Reshaping a nanobody against a Legionellales DUF4189 protein

The starting design is a nanobody that lies across a DUF4189 domain-containing protein from Legionellales. CDR1 touches a helix, CDR2 and the nearby framework run along a pair of strands, and CDR3 spreads over the adjoining loops. All structures here are modeled, so every effect on binding is a prediction, not a measurement.

Target: MSKSYLMIVVLSCSFSLAWAQENKMTTGDNSYWQCRAYDQDNYQWTAKSTYERTAVNKAYEACKKQSKKPETCKTAKEYCEGFINGISTRPMWQCTALDRMAKPWVSAVYSNQDDAALGAKAYCQERSTVPTTCYVNMVTCKNLNAQP

Starting nanobody: QVQLVESGGGLVQAGGSLRLSCAASGRTLDYYSIGWFRQAPGKEREIVGAIEWKSGTPYYADSVRGRVTISRDYAQNTVYLQMNSLKPEDTAVYYCAAGRVDIRLYGGYEEVYDYWGQGTQVTVSS

Computed backbone of the complex, before any changes:
């Protein structure tokens, strides 16, 4: 009894504290989570809340109610985006590779700088006429969402 | 360099349908996503939807869900925006744009699109 009671109480407290603290967007008046759900036809449903889990659940419920294929609705936790004072906190990294011809090869947008650098190099290696000369100068990497 | 030219805009009555085309030239689109944006008078430009060129996988904004279809003709290097059940609030200049972007994560951000067409006007009368 005491051992099981202690584990239940600890788990309950841990869940409550982690849930409440981990996912609340707490800075500024216009700060929130915006989350999305998709069906198999790639229609999206978007919802906002100060709590991430609430935004996810709202988006999922909207998909279930409105999709023509509600059984295909999936939660899009990776598609949650935090906003602080109306400005997205989602990183939008882009890097540029060069080859020896000095031709630029701009990466797609990635959530982190290293992936953008690897993407730029891979793009250069795939399309350059001199692919063995491809390199990324990390100074070319920029976060398109960064403030000056 | 990618060059994009929209066509197919015009005047249409509410409840009608219209298909816009975005013809691309200059380089292969294999690693590009093509987005459709619109800007109504006095409003910010907004995403309508996008398509990943190579896979043909589309994405649609909430505001147009169920009323639009985005497709591409791989051989003609062209993306289409089919709009049905048009409403007066769909009146806007429509732009196509191309960028190397994951459209599910970043498709709605103008900043990630490197090439833009000149736009085509769509007017929906009541």

Numbering is sequential along each chain, with no antibody scheme applied.

In the first trial, the binder bearing L105A is predicted to engage the target less tightly than the starting design does. This CDR3 leucine rests on target Y79, with its backbone hydrogen-bonded to target R90. The variant has no reliable pose, but alanine is probably too short to cover the tyrosine ring.

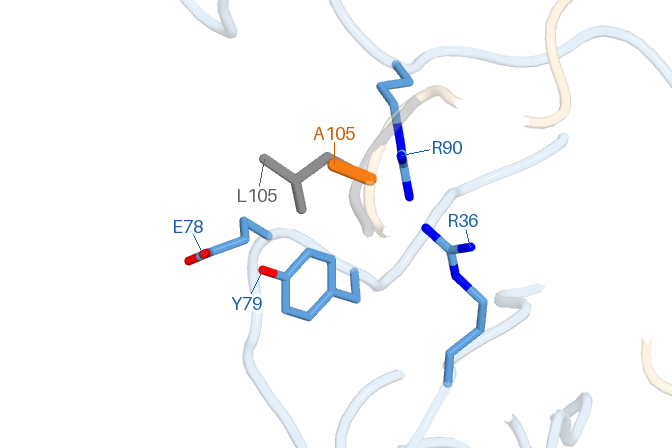
Binder L105A beside target R36, E78, Y79 and R90, with the old side chain gray, the new one orange and target residues blue. Throughout, dashed lines are the polar contacts of just the one model drawn; the text counts only contacts that most of the models share.

The Y31F/L105V/Y106R form is predicted to grip the target far less tightly. Originally, binder Y31 hydrogen-bonds to target E126, and binder Y106 lies on target R90, M92 and V109. No dependable pose emerges, though an arginine beside target R90 could be repelled, and valine shortens position 105.

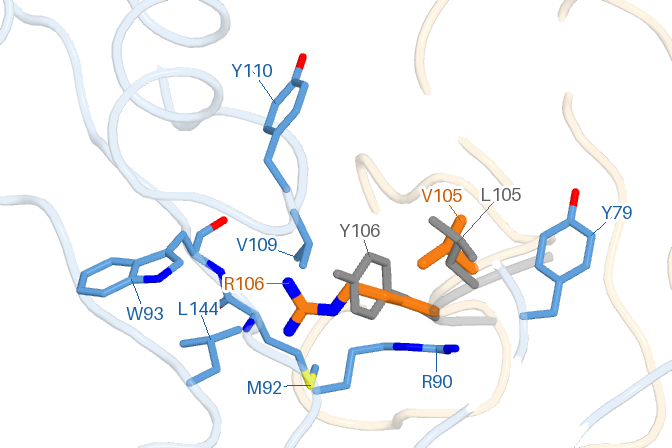
Binder Y106R/L105V laid onto the earlier pose, near target Y79, R90, M92 and V109.

With Y59L, binding would probably improve. The CDR2 tyrosine leans on target Y38 and Q44, whereas leucine keeps Y38 and trades Q44 for N42. The smaller side chain may settle more easily against these strands. It is carried forward.

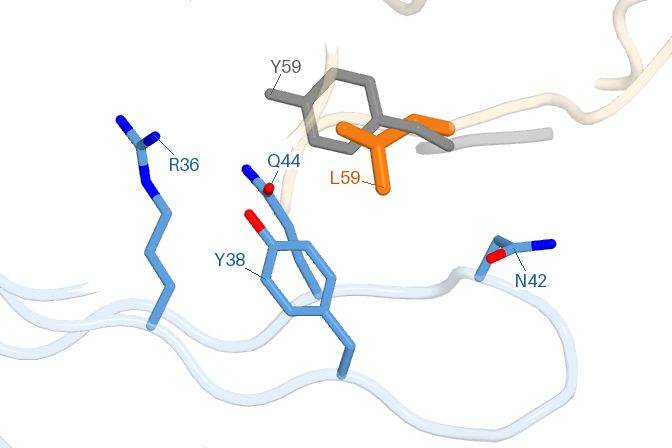
Binder Y59L among target R36, Y38, N42 and Q44.

Y31D/D114N gives a predicted affinity gain, and both substitutions stay. Binder D31 gives up the tyrosine's hydrogen bond to target E126 but touches Y123 and forms a salt bridge with R127, which plausibly outweighs the like charge of E126. Binder R27 now reaches target P104 and W105. In CDR3, N114 only grazes target Q94 and V106, though removing its charge may also matter.

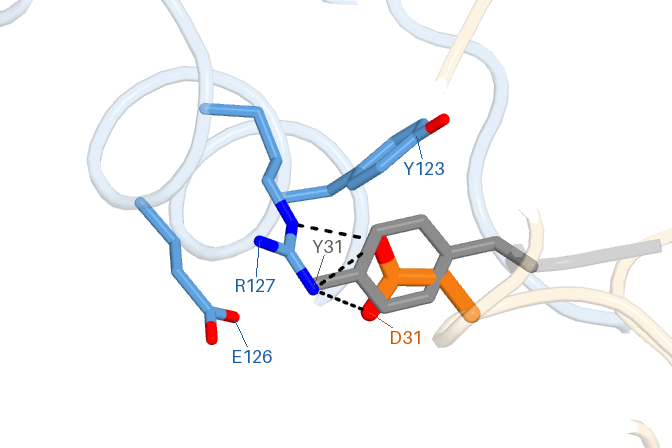
Binder Y31D facing target Y123, E126 and R127.

The L105Q/V112F/N114T variant is dropped, with much weaker predicted binding. Before the change, binder L105 covers target E78 and Y79, and binder V112 sits against target V109 and L144. A polar group at 105 or a crowding ring at 112 could be responsible, but there is no trustworthy pose to check.

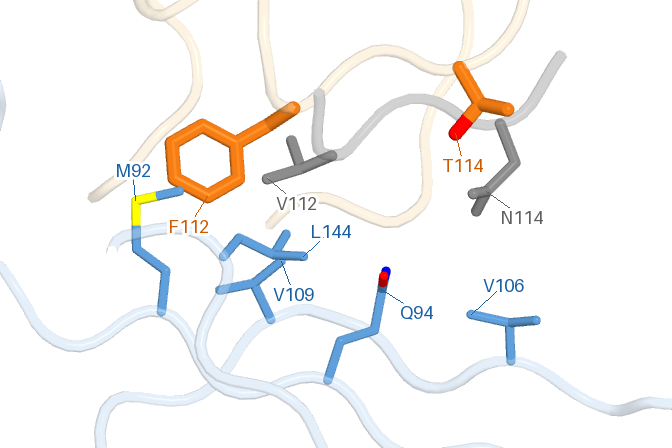
Binder V112F/N114T near target M92, Q94, V106, V109 and L144.

The binder bearing L59Y/G108F is predicted to engage the target more tightly than the best design so far, and replaces it. The restored tyrosine now rests on target N42. In CDR3, F108 reaches target Q44, where glycine made no lasting contact. Since leucine was preferred at 59 earlier, the added ring is the likelier contributor, though it is not tested alone.

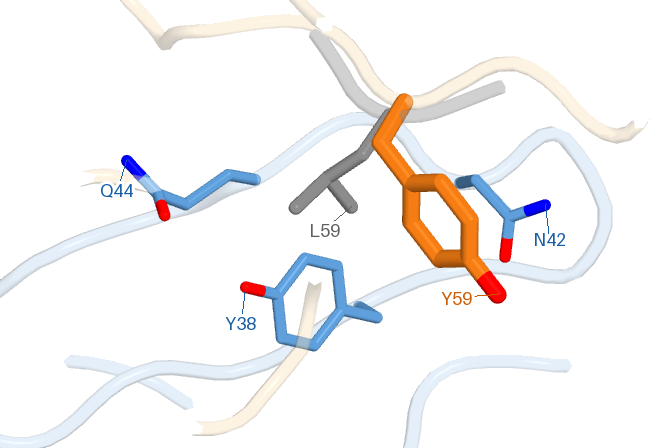
Binder L59Y beside target Y38, N42 and Q44.

The P58F/Y106M/F108W form is expected to grip far less tightly. Binder F58 touches target D41 and N42 but lacks the proline's backbone hydrogen bond to N42, and binder Y59 and Y60 lose N42 too. Binder M106 lets go of target R90, while W108 moves from target Q44 to R36. Disturbed strand pairing is one plausible cost.

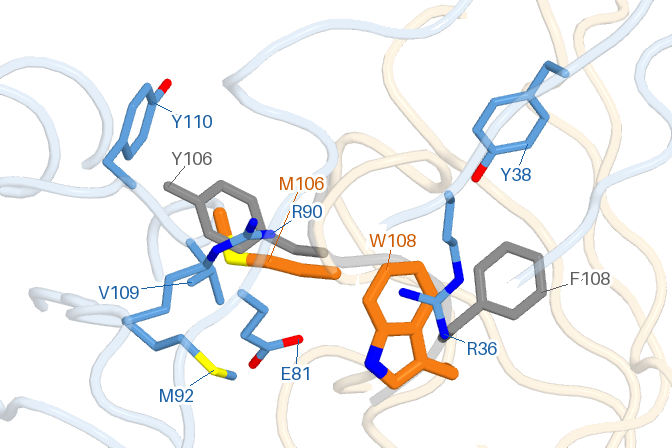
Binder Y106M/F108W near target R36, Y38, R90, M92 and V109.

With R100N/Y106F, binding would probably be compromised. Binder R100, in CDR3, hydrogen-bonds to the backbone of target V106 and V109 and lies against S107, A108 and Y123. Asparagine keeps only S107 and A108. Binder F106 retains the tyrosine's packing, so suspicion falls on the shorter residue at 100.

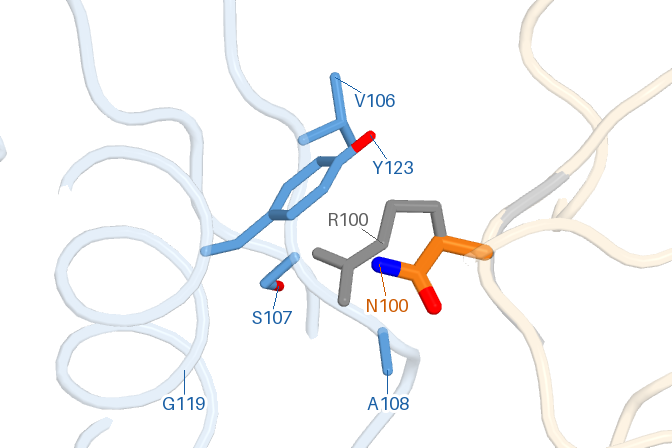
Binder R100N beside target V106, S107, A108 and Y123.

T57Y/Y59Q gives a large predicted affinity loss. Binder position 57 only brushes target N42 either way. Binder Q59 leaves N42 to hydrogen-bond with target Q44, while binder Y60 loses its backbone bond to Q44. The new side-chain bond may be a poor exchange for that pairing.

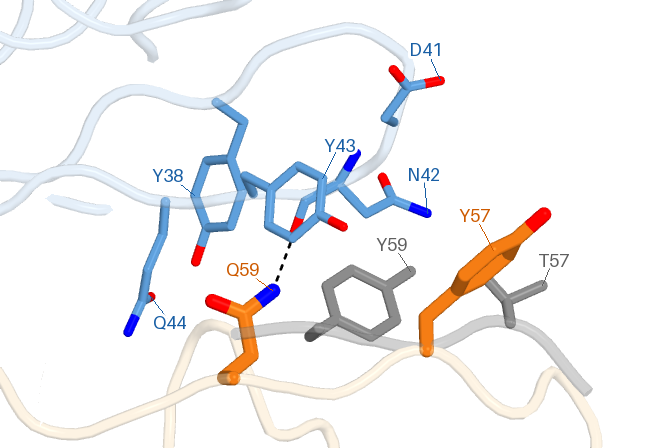
Binder Y59Q/T57Y along target Y38, N42, Y43 and Q44.

The D31N/R100F/R104I variant is set aside, as it is predicted to bind far worse. Binder N31 loses the salt bridge to target R127, and F100 makes no steady contact. In CDR3, I104 still touches target Y79 but cannot make the arginine's side-chain hydrogen bonds to N42 and Y79. The whole pose shifts, so the blame cannot be divided.

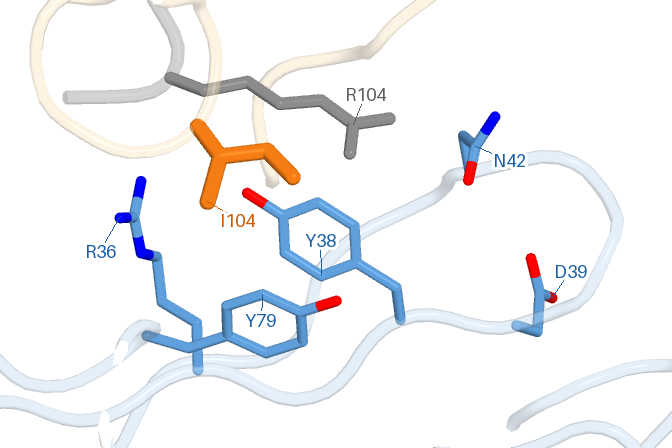
Binder R104I near target R36, Y38, N42 and Y79.

The binder bearing R104Q is predicted to engage the target about as tightly as the best design so far, which stands. Glutamine loses target N42, but keeps the packing on Y38 and Y79 and the hydrogen bond to Y79, and its backbone bonds to R36 and Y38. The positive charge appears dispensable.

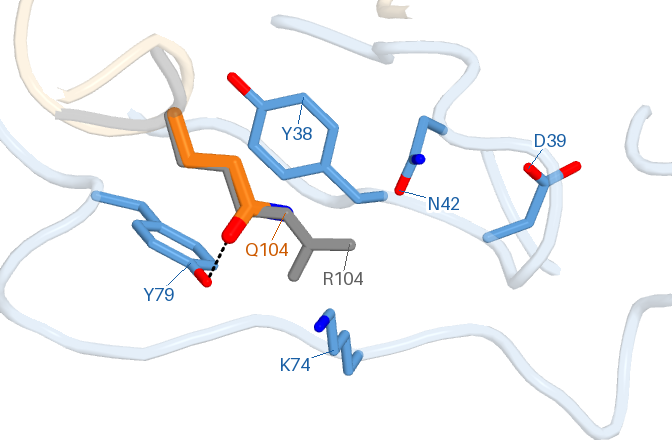
Binder R104Q among target Y38, N42, K74 and Y79.

The R100N/R104Q form is predicted to grip less tightly. Because R104Q alone is neutral, this points to R100N, although Q104 also slips off target Y38 here. Binder N100 manages the hydrogen bond to target V106 yet again misses Y123, suggesting that arginine's reach matters.

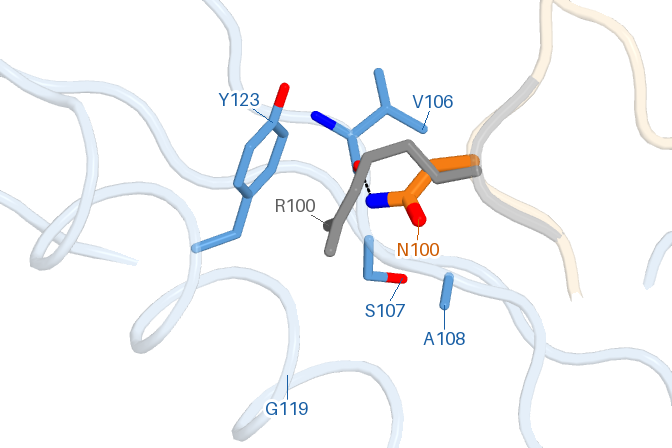
Binder R100N near target V106, S107, A108 and Y123.

With Y106I/E110P/E111I, binding would probably improve, and all three are carried forward. Binder I106 covers target R90, M92 and V109 as tyrosine did. Binder I111 settles on target L144, which glutamate hardly reached. Position 110 makes no steady contact, though proline may stiffen CDR3. Better nonpolar packing could explain the gain, which comes despite binder R100 losing its hydrogen bonds to the target's backbone.

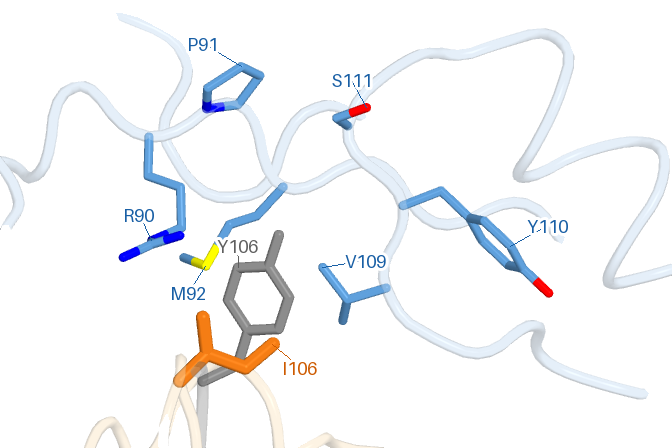
Binder Y106I against target R90, M92 and V109.

R104Q/N114Q gives roughly unchanged predicted affinity and is not adopted. Binder Q104 again holds target Y38 and Y79, losing the bond to N42 but escaping the like charge of K74. Binder Q114 swaps a hydrogen bond to target Q94 for contact with V106. These exchanges seem to be small or to cancel.

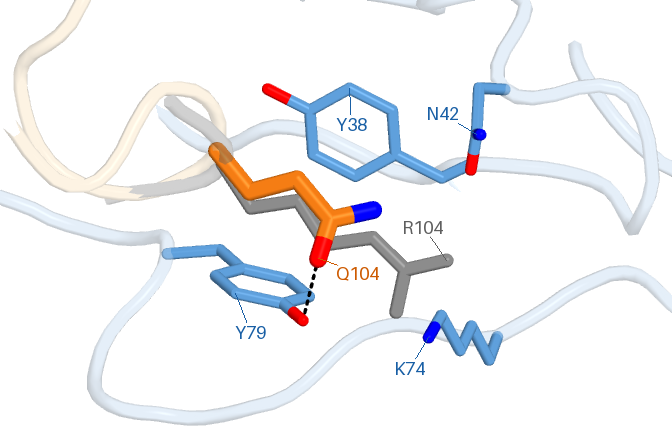
Binder R104Q beside target Y38, N42, K74 and Y79.

The R27V/T28Q/P58Q variant is discarded, with far weaker predicted binding. In CDR1, V27 loses the arginine's hold on target P104 and W105, and Q28 only skims target R127, where threonine sat snugly. In CDR2, Q58 loses the backbone bond to target N42, and binder Y59 and Y60 again leave that residue. Either loop could account for the loss.

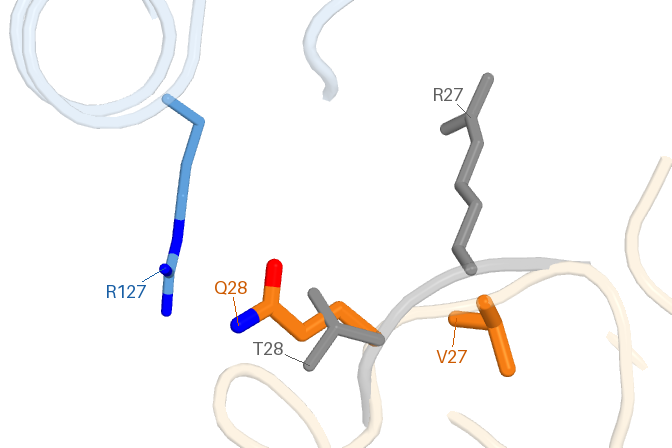
Binder R27V/T28Q near target R127, with the old binder laid onto the new pose.

The binder bearing Y32N/R104K/Y109S is predicted to engage the target about as tightly as the best design so far, which is retained. Binder N32 and S109 lose the tyrosines' hydrogen bonds to target Y123 and E81, respectively, while K104 still lies on target Y38 and Y79. A new salt bridge from binder D30 to target R127 may compensate.

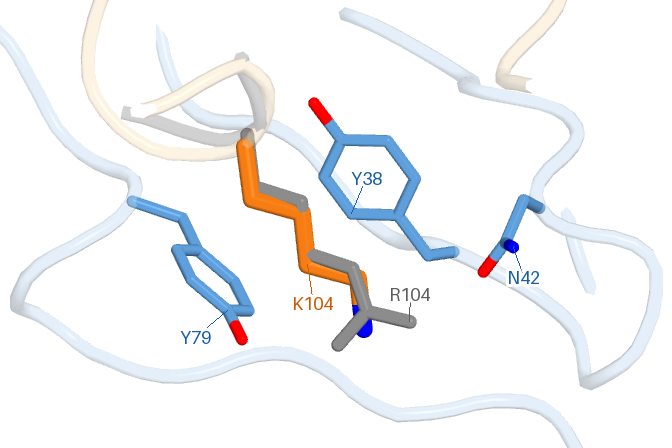
Binder R104K beside target Y38, N42 and Y79.

The best design overall carries Y31D/Y106I/G108F/E110P/E111I/D114N, with tyrosine back at 59. It has a confidently modeled interface and is predicted to bind far better than the start.

Final nanobody: QVQLVESGGGLVQAGGSLRLSCAASGRTLDDYSIGWFRQAPGKEREIVGAIEWKSGTPYYADSVRGRVTISRDYAQNTVYLQMNSLKPEDTAVYYCAAGRVDIRLIGFYPIVYNYWGQGTQVTVSS

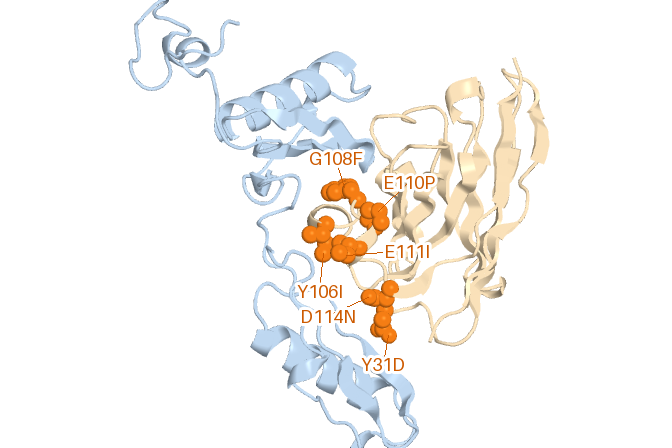
The final complex, with the target pale blue, the binder pale orange and side chains that differ from the start as orange spheres.

Against this target, the predictions favor an acidic residue at binder position 31 facing target R127, and long arginines at 27 and 100 reaching target W105 and Y123. They favor preserving the backbone pairing of binder P58 and Y60 with target N42 and Q44, with leucine or tyrosine at 59. The binder's framework D62 and R65, never varied, extend that contact to target W45, T46 and Q66.

In CDR3, they favor nonpolar side chains: leucine at 105 on target Y79, isoleucine at 106 on target M92 and V109, phenylalanine at 108 by target Q44, and isoleucine at 111 with valine at 112 on target L144. Binder position 104 accepts arginine, glutamine or lysine, all long and polar at the tip. The models argue against shortening 100 or 105, replacing P58, or putting a positive charge beside target R90, though most of these warnings come from substitutions made in combination.